Reading a minibinder's interface with a virion morphogenesis protein

The starting design is a 67-residue minibinder that lays a strand along a strand of its target, a virion morphogenesis protein from Flavobacteriales, and rests two helices against the target's N-terminal helical region. All structures and binding outcomes here come from computation, not from measurement.

Target sequence: MATFSGNFNKIMETINQKIRDDIPPMLAITARNFVLDNFKKEAWQGETEEPWKPRKDTNNKKKLLIASGEGKNSIQAHSEPYKAIISVGGGDFSYMKYHNSGSNETTVQNVKAFTRKIKKGKHRGKEQNVRAFTRTVRYNLPKRQFIGRSPVLIKELKEIIIEELNKLNK

Starting binder: QEDEEDELFFVEVSNNHIHIFIPPSLLQQAIASEGGWPPDQKRAVRKFAKKLEKEFRSSRRDDERFQ

The predicted pose of the binder on its target:
């Protein structure tokens, strides 16, 4: 690495520290709050606000709000040098991406072997061993977007970067 | 407006991630705005930013969440 003057080296290190270490956490917080706001409003903040489809069943409405609340608990935000990273759906919440995109998809489940009692016929009351099997499960989920590219988010991120760089002149 | 977006940061998204990258080339732009720097120093900053940019692009490309 070429040797620089002391003043130049300090300026370069100060700017690099800003870009590498200081700004990324601010961007992570901002992006996390943007994702949370979509859940809070139950709407996507894109170029225009796009409300999520409401649920039909009032009891499932409570469950959906709890699941959405649980889903937002899976929002993780962190930073690395030069980067901010926001994710949703770690652990038990891996299904969240299907809510974001909407889904009419089929998946295969492996069901472990189990024992049950026969309910009808001449073998009624006897235990039956059911062997392991696979089954097809269909999901039909309306799109409820909470994460993605948004002009609202882009503007907020730009404002943070510009403001922080302007502070370097003072 | 498009130029400003391309120069400040990159955003890559999926159905469950937002990845925001601040390219090291922003370091070069910030130094250039100070003015009065000798050409040799500006060249050195450009080479340094270019080296960091290579590592940055390689890291971004290897991220499985965006493949």

Binder Asn16, Ile18, Ile20 and Ile22 pair their backbones with target Val88, Ile86, Ala84 and Tyr82. Binder Leu8 and Phe9 lie against the target helix running through Ile154 to Ile162, while the binder's helices cover target Phe8, Met12 and Ile15. Each variant makes its substitutions in the reference, the best binder so far, which is initially this one.

In the computational model, does N16Y+F21L+I22R tighten or loosen the complex? It loosens it greatly, leaving no reliable placement of the binder. In the reference, binder Ile22 nestles among target Ile19, Ile23, Pro24 and Leu27. Burying a charged arginine there is a plausible cause, although the other substitutions may contribute.

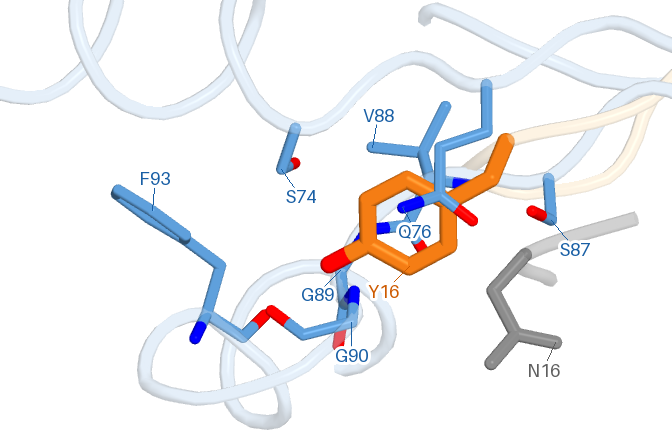
N16Y overlaid on the earlier pose near target Ser87, Val88 and Phe93, with the old side chain gray, the new one orange and target residues blue. The close-ups each come from a single predicted structure, whose polar contacts are dashed; the text counts only contacts that most of the models share.

What is the predicted effect of L8R+H19Y+F21V on binding? Neutral. Binder Arg8 gives up leucine's contact with target Ile162, Tyr19 meets target Ile85 as histidine did, and Val21 only grazes target Tyr82 and Lys83. The binder resettles, with its Phe10 replacing Phe9 against target Ile154 and Leu157, perhaps compensating. The reference stays.

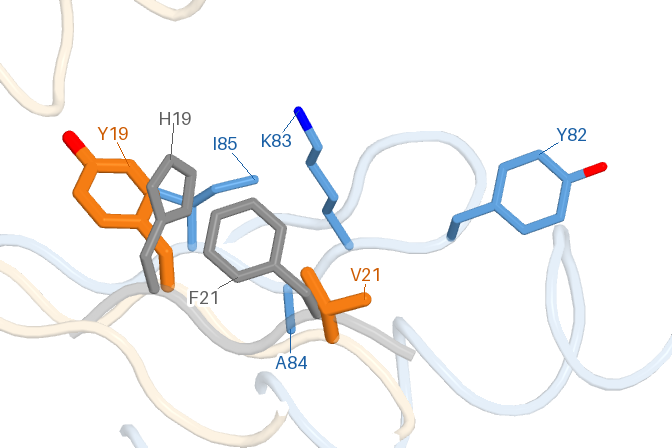
H19Y and F21V beside target Tyr82, Lys83 and Ile85.

How does F9G+W37L rate as a change to modelled binding? Harmful, most likely. Binder Phe9 covered target Ile154, Leu157, Lys158 and Ile161, and binder Trp37 covered target Phe8 and Ile11. Neither replacement keeps a lasting contact. Binder Phe10 steps in partway, but uncovering two hydrophobic patches probably costs more than that recovers.

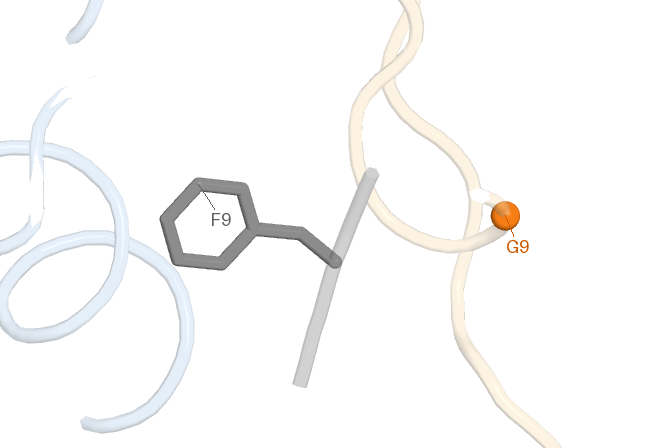
F9G, with the old binder overlaid on the new pose and no target residue near enough to draw.

Does V13F+N15K+R65V leave predicted binding better or worse than the reference's? Neither; it looks about equal. Binder Phe13 extends valine's reach to target Leu153, while Lys15 loses asparagine's side-chain hydrogen bond to target Asn100. Val65 drops a marginal contact with target Ile85. Gains and losses may cancel, and nothing is kept.

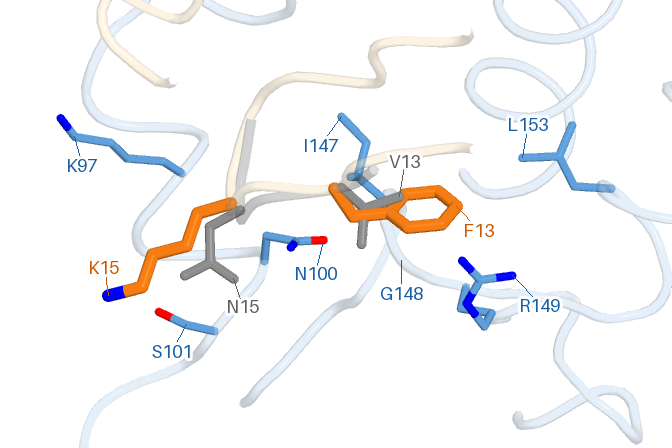
N15K and V13F near target Lys97, Asn100, Arg149 and Leu153.

Would E4N+F21D+L26Y be a stronger or weaker candidate in the model? Neither; it seems equivalent. Binder position 4 stays off the target, and Asp21 still lies against target Lys83, so an aromatic ring looks dispensable there. The binder moves and its Tyr26 loses leucine's hold on target Ile19 and Leu165, at no evident net cost.

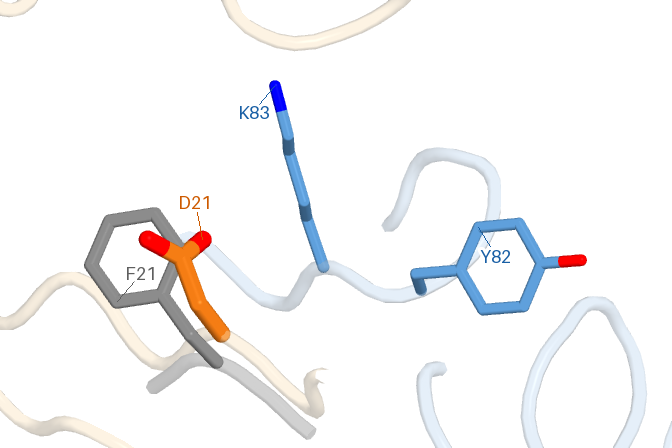
F21D beside target Tyr82 and Lys83.

Does W37F+Q41T tighten or loosen the modelled complex? Neither; it is essentially unchanged. Binder Phe37 lets go of target Phe8 and Ile11, while Thr41 keeps glutamine's contact with target Phe8. The tryptophan's contacts thus seem expendable, which points toward F9G as the costlier half of F9G+W37L.

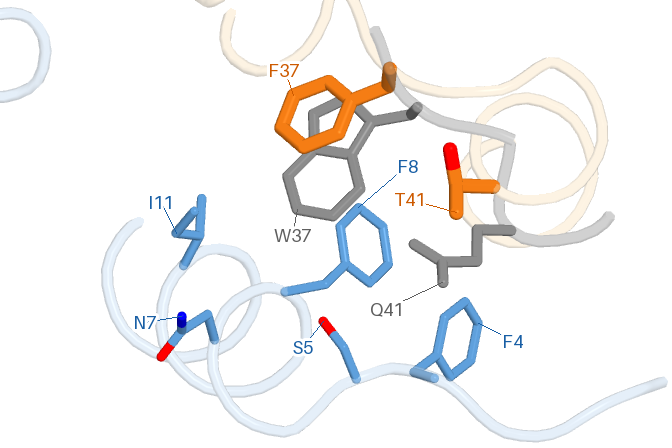
Q41T and W37F near target Phe4, Phe8 and Ile11.

What does F9I+I20W do to predicted binding? Negative, and severely so: the model finds no trustworthy arrangement. Binder Ile20 fitted between target Leu27, Ala84 and Leu157 while pairing with the target's strand. Tryptophan may be too large for that space, though binder position 9 also changes.

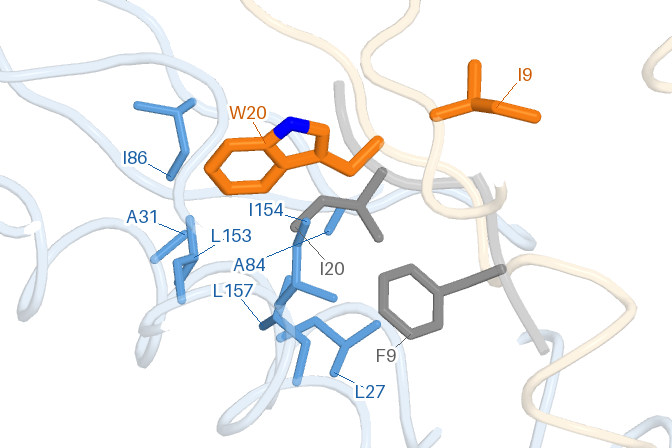
I20W and F9I near target Leu27, Ala84, Ile154 and Leu157.

How does N16W+Q41Y rate for computed binding? Harmful, most likely. Binder Trp16 retains the backbone pairing with target Val88 and the contact with target Lys97. Binder Tyr41 leaves target Phe8 for Ile11, Ile15, Leu168 and Asn169, and hydrogen-bonds to the backbone of target Leu165. However, the binder repositions and its Leu8 and Phe9 lose hydrophobic contacts, which may outweigh the new ones.

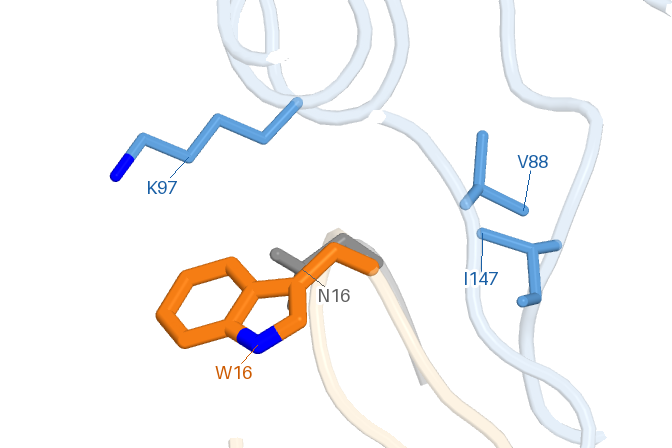
N16W near target Val88, Lys97 and Ile147.

Is H19Y+I22M+P23L predicted to bind better or worse than the reference? Neither; binding looks about equal. Binder Met22 keeps the backbone pairing and target Ile19 and Ile23, exchanging target Pro24 and Leu27 for Tyr82 and Ile161. Binder Tyr19 still meets target Ile85, and Leu23 loses only proline's faint contact. The pocket apparently accepts another nonpolar side chain.

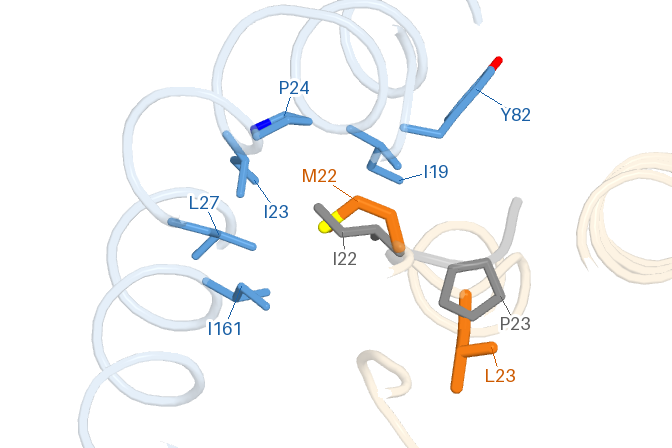
I22M and P23L near target Ile19, Ile23, Tyr82 and Ile161.

Would F9I+F21Q+V45A make a stronger or weaker predicted binder? Neither; it seems equivalent. Binder Ile9 covers less than phenylalanine but holds target Leu157 and Ile161. Binder Gln21 stays against target Lys83, and Ala45 meets target Met12 as well as Phe8. Since F9I is tolerated here, I20W becomes the likelier cause of the F9I+I20W collapse.

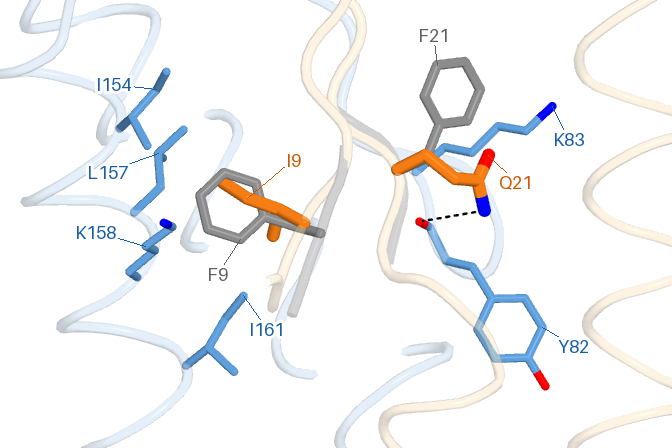
F9I and F21Q near target Lys83, Leu157 and Ile161.

In the model, does E5D+R65A tighten or loosen the complex? Neither; it holds about as well. The shorter binder Asp5 no longer reaches target Ile154 and Lys158, and Ala65 loses arginine's glancing contact with target Ile85. Both positions, near the ends of the chain, appear to contribute little.

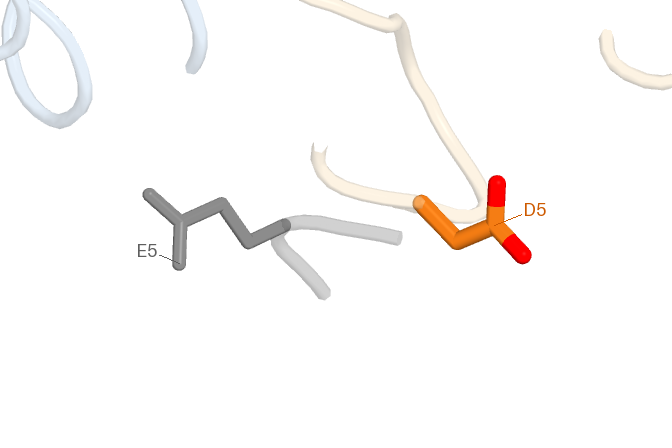
E5D, with the old binder overlaid on the new pose and no target residue within drawing range.

What verdict describes the expected effect of I22K+Q41Y on binding? Negative, by a wide margin, with no dependable docking. Binder Tyr41 allowed a defined complex earlier, so suspicion falls on Lys22. Like arginine, it would bring charge into the nonpolar pocket around target Ile19, Ile23 and Leu27, where methionine was accepted.

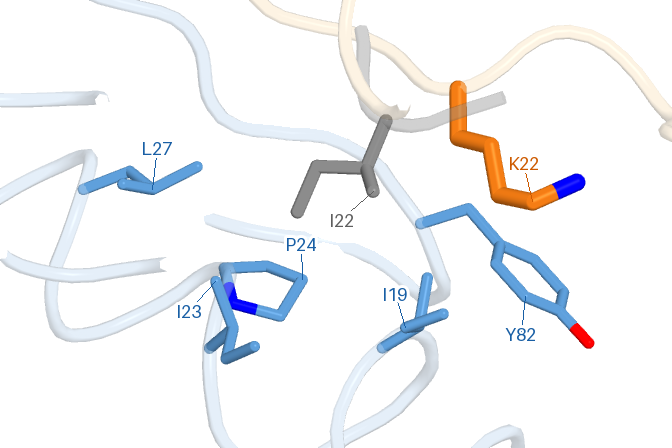
I22K among target Ile19, Ile23, Pro24 and Leu27.

How should F9Y+E34A be rated for predicted binding? Harmful, most likely. Binder Tyr9 keeps target Ile154 and gains a backbone hydrogen bond to target Arg149, but leaves target Leu157, Lys158 and Ile161 as the binder moves. Its hydroxyl may suit that largely greasy surface poorly. Binder Ala34, like the glutamate before it, merely brushes the target near Asn169.

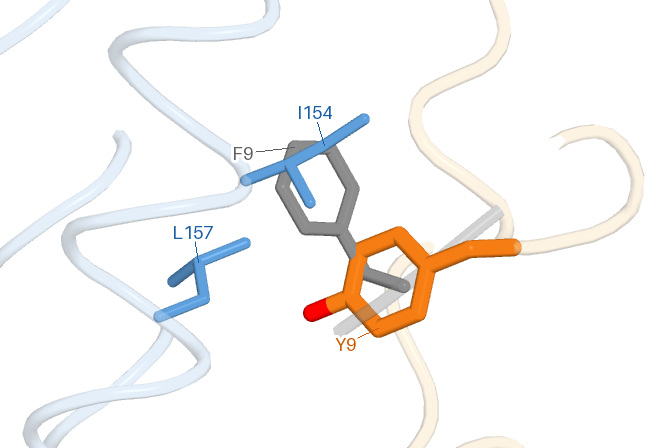
F9Y near target Ile154 and Leu157, with the old binder overlaid on the new pose.

Does A30V+V45L leave modelled binding better or worse? Better, and this variant becomes the reference. Binder Val30 keeps alanine's contact with target Ile15 and adds target Leu165, while Leu45 spans target Phe8 and Met12. Slightly larger nonpolar side chains probably fill the space between the helices more fully. Neither is isolated, and Ala45 also reached target Met12 in a neutral variant, so that contact alone is unlikely to be the explanation.

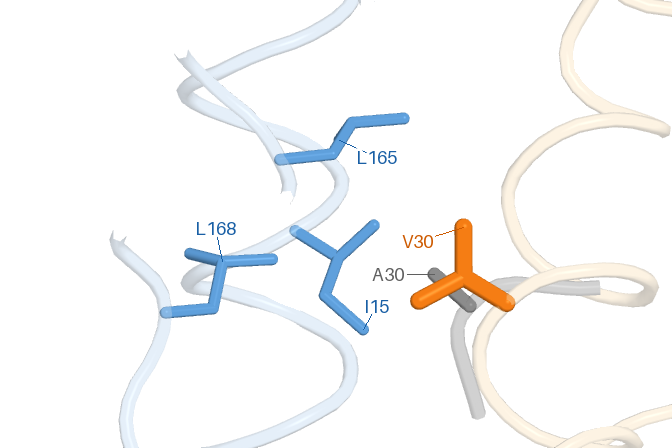
A30V near target Ile15, Leu165 and Leu168.

Would F21Y+P23N+F48L be a stronger or weaker candidate by prediction? Much weaker, it seems. Binder Leu48 holds target Met12 but loses phenylalanine's contact with target Asn16. Binder Tyr21 still meets target Lys83, and Asn23 makes no lasting contact. Between them, binder Ile22 slips away from target Ile23 and Pro24. Disturbing that pocket may matter, but no single substitution can be blamed.

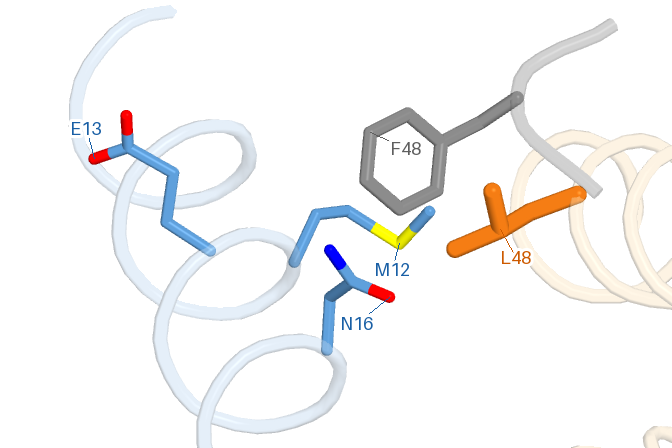
F48L near target Met12, Glu13 and Asn16.

Does E7I+L8V+E34R tighten or loosen the computed complex? It tightens it, and all three substitutions join the reference. Where glutamate had no settled contact, binder Ile7 lies across target Lys158, Ile161 and Ile162, taking over the patch that position 8 vacates on becoming valine. Binder Arg34 hydrogen-bonds to target Asn169. Fuller hydrophobic cover and the long polar side chain could both help.

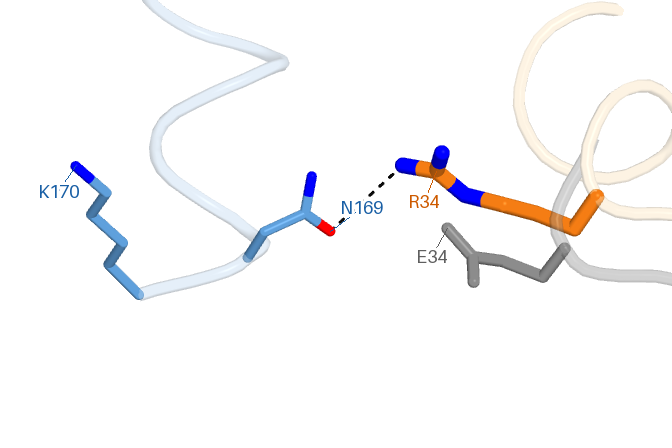
E34R beside target Asn169 and Lys170.

How does N16T+I18L+I22L affect predicted binding? Neutral. All three binder positions keep their backbone pairing. Leu18 adds side-chain contacts with target Ile86 and Leu153, and Leu22 adds target Ile161, but hydrogen bonds from binder Asn15 and Ser59 disappear. These conservative changes appear to fit without improving on the reference.

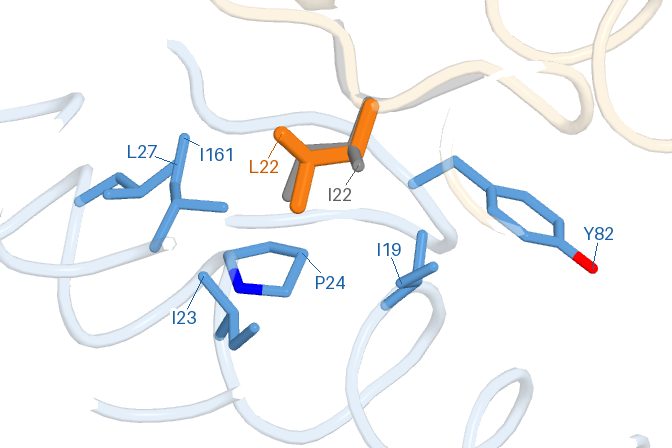
I22L among target Ile19, Ile23, Leu27 and Ile161.

How does I18L+I31L+P38S rate for binding in the model? Harmful, most likely. Binder Leu18 keeps its pairing and target Ile147, Leu31 loses isoleucine's contact with target Ile11, and position 38 remains clear of the target. Binder Asn15 also loses its hydrogen bonds to target Asn100. Since I18L was just tolerated, altered helix packing or loss of proline's rigidity may be responsible.

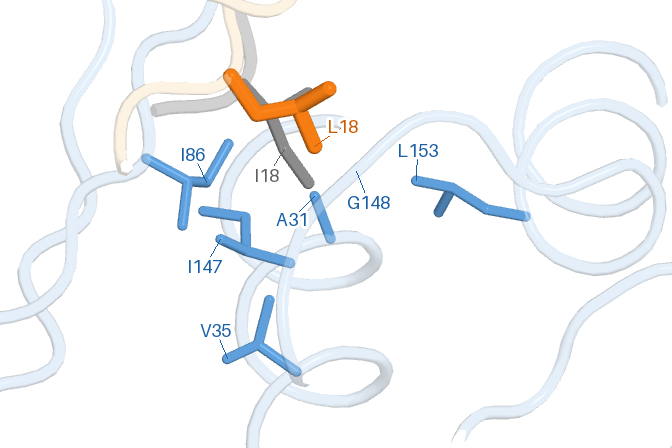
I18L near target Ile86, Ile147 and Leu153.

Does F21Y+E55F+S59D leave expected binding better or worse than the reference's? Far worse. Binder Phe55 forfeits glutamate's salt bridge to target Arg20 and its contact with target Tyr82. Binder Asp59 trades serine's hydrogen bonds to target Lys83 for a salt bridge, but sits near the like-charged target Glu80. These electrostatic costs are plausible causes. Yet F21Y appears in both variants that fell sharply with an intact pose, so it remains suspect, although its unchanged contact with target Lys83 offers no explanation.

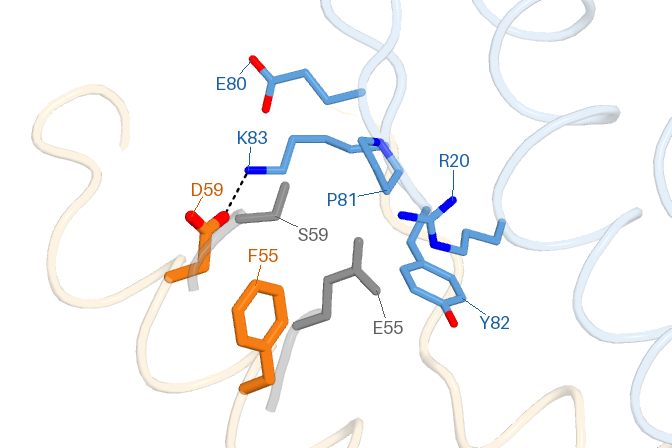
S59D and E55F near target Arg20, Glu80, Tyr82 and Lys83.

The best design overall carries E7I+L8V+A30V+E34R+V45L. Its interface is modelled with confidence, and its predicted binding is far better than the starting design's.

Final binder: QEDEEDIVFFVEVSNNHIHIFIPPSLLQQVIASRGGWPPDQKRALRKFAKKLEKEFRSSRRDDERFQ

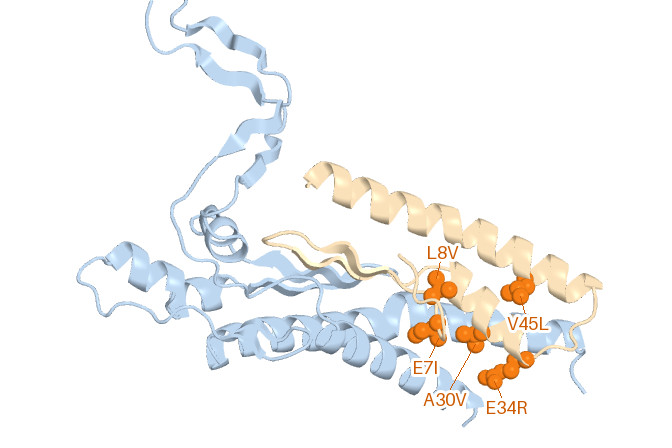
The final complex, with the target pale blue, the binder pale orange and side chains that differ from the start shown as orange spheres.

For this target, the predictions favor a strand paired with target Tyr82 through Val88 and anchored by medium-sized nonpolar side chains: isoleucine at binder position 20, isoleucine or leucine at 18, and isoleucine, leucine or methionine at 22. They favor hydrophobic cover of target Leu157, Ile161 and Ile162, supplied by binder Ile7 and phenylalanine or isoleucine at 9. Against target Phe8, Met12, Ile15 and Leu165, the preferred set is binder Val30, Ile31, Leu45 and Phe48. Around these patches, the best model pairs binder Asn15 with target Asn100, binder Arg34 with target Asn169, binder Glu55 with target Arg20, and binder Ser59 with target Lys83.

The predictions argue against charge at binder position 22, tryptophan at 20, and glycine or tyrosine at 9. More tentatively, they discourage large aromatics at 16, tyrosine at 21 or 41, giving up the salt bridge at 55, and an acid at 59 beside target Glu80. Because these substitutions always came in groups, each preference is an inference.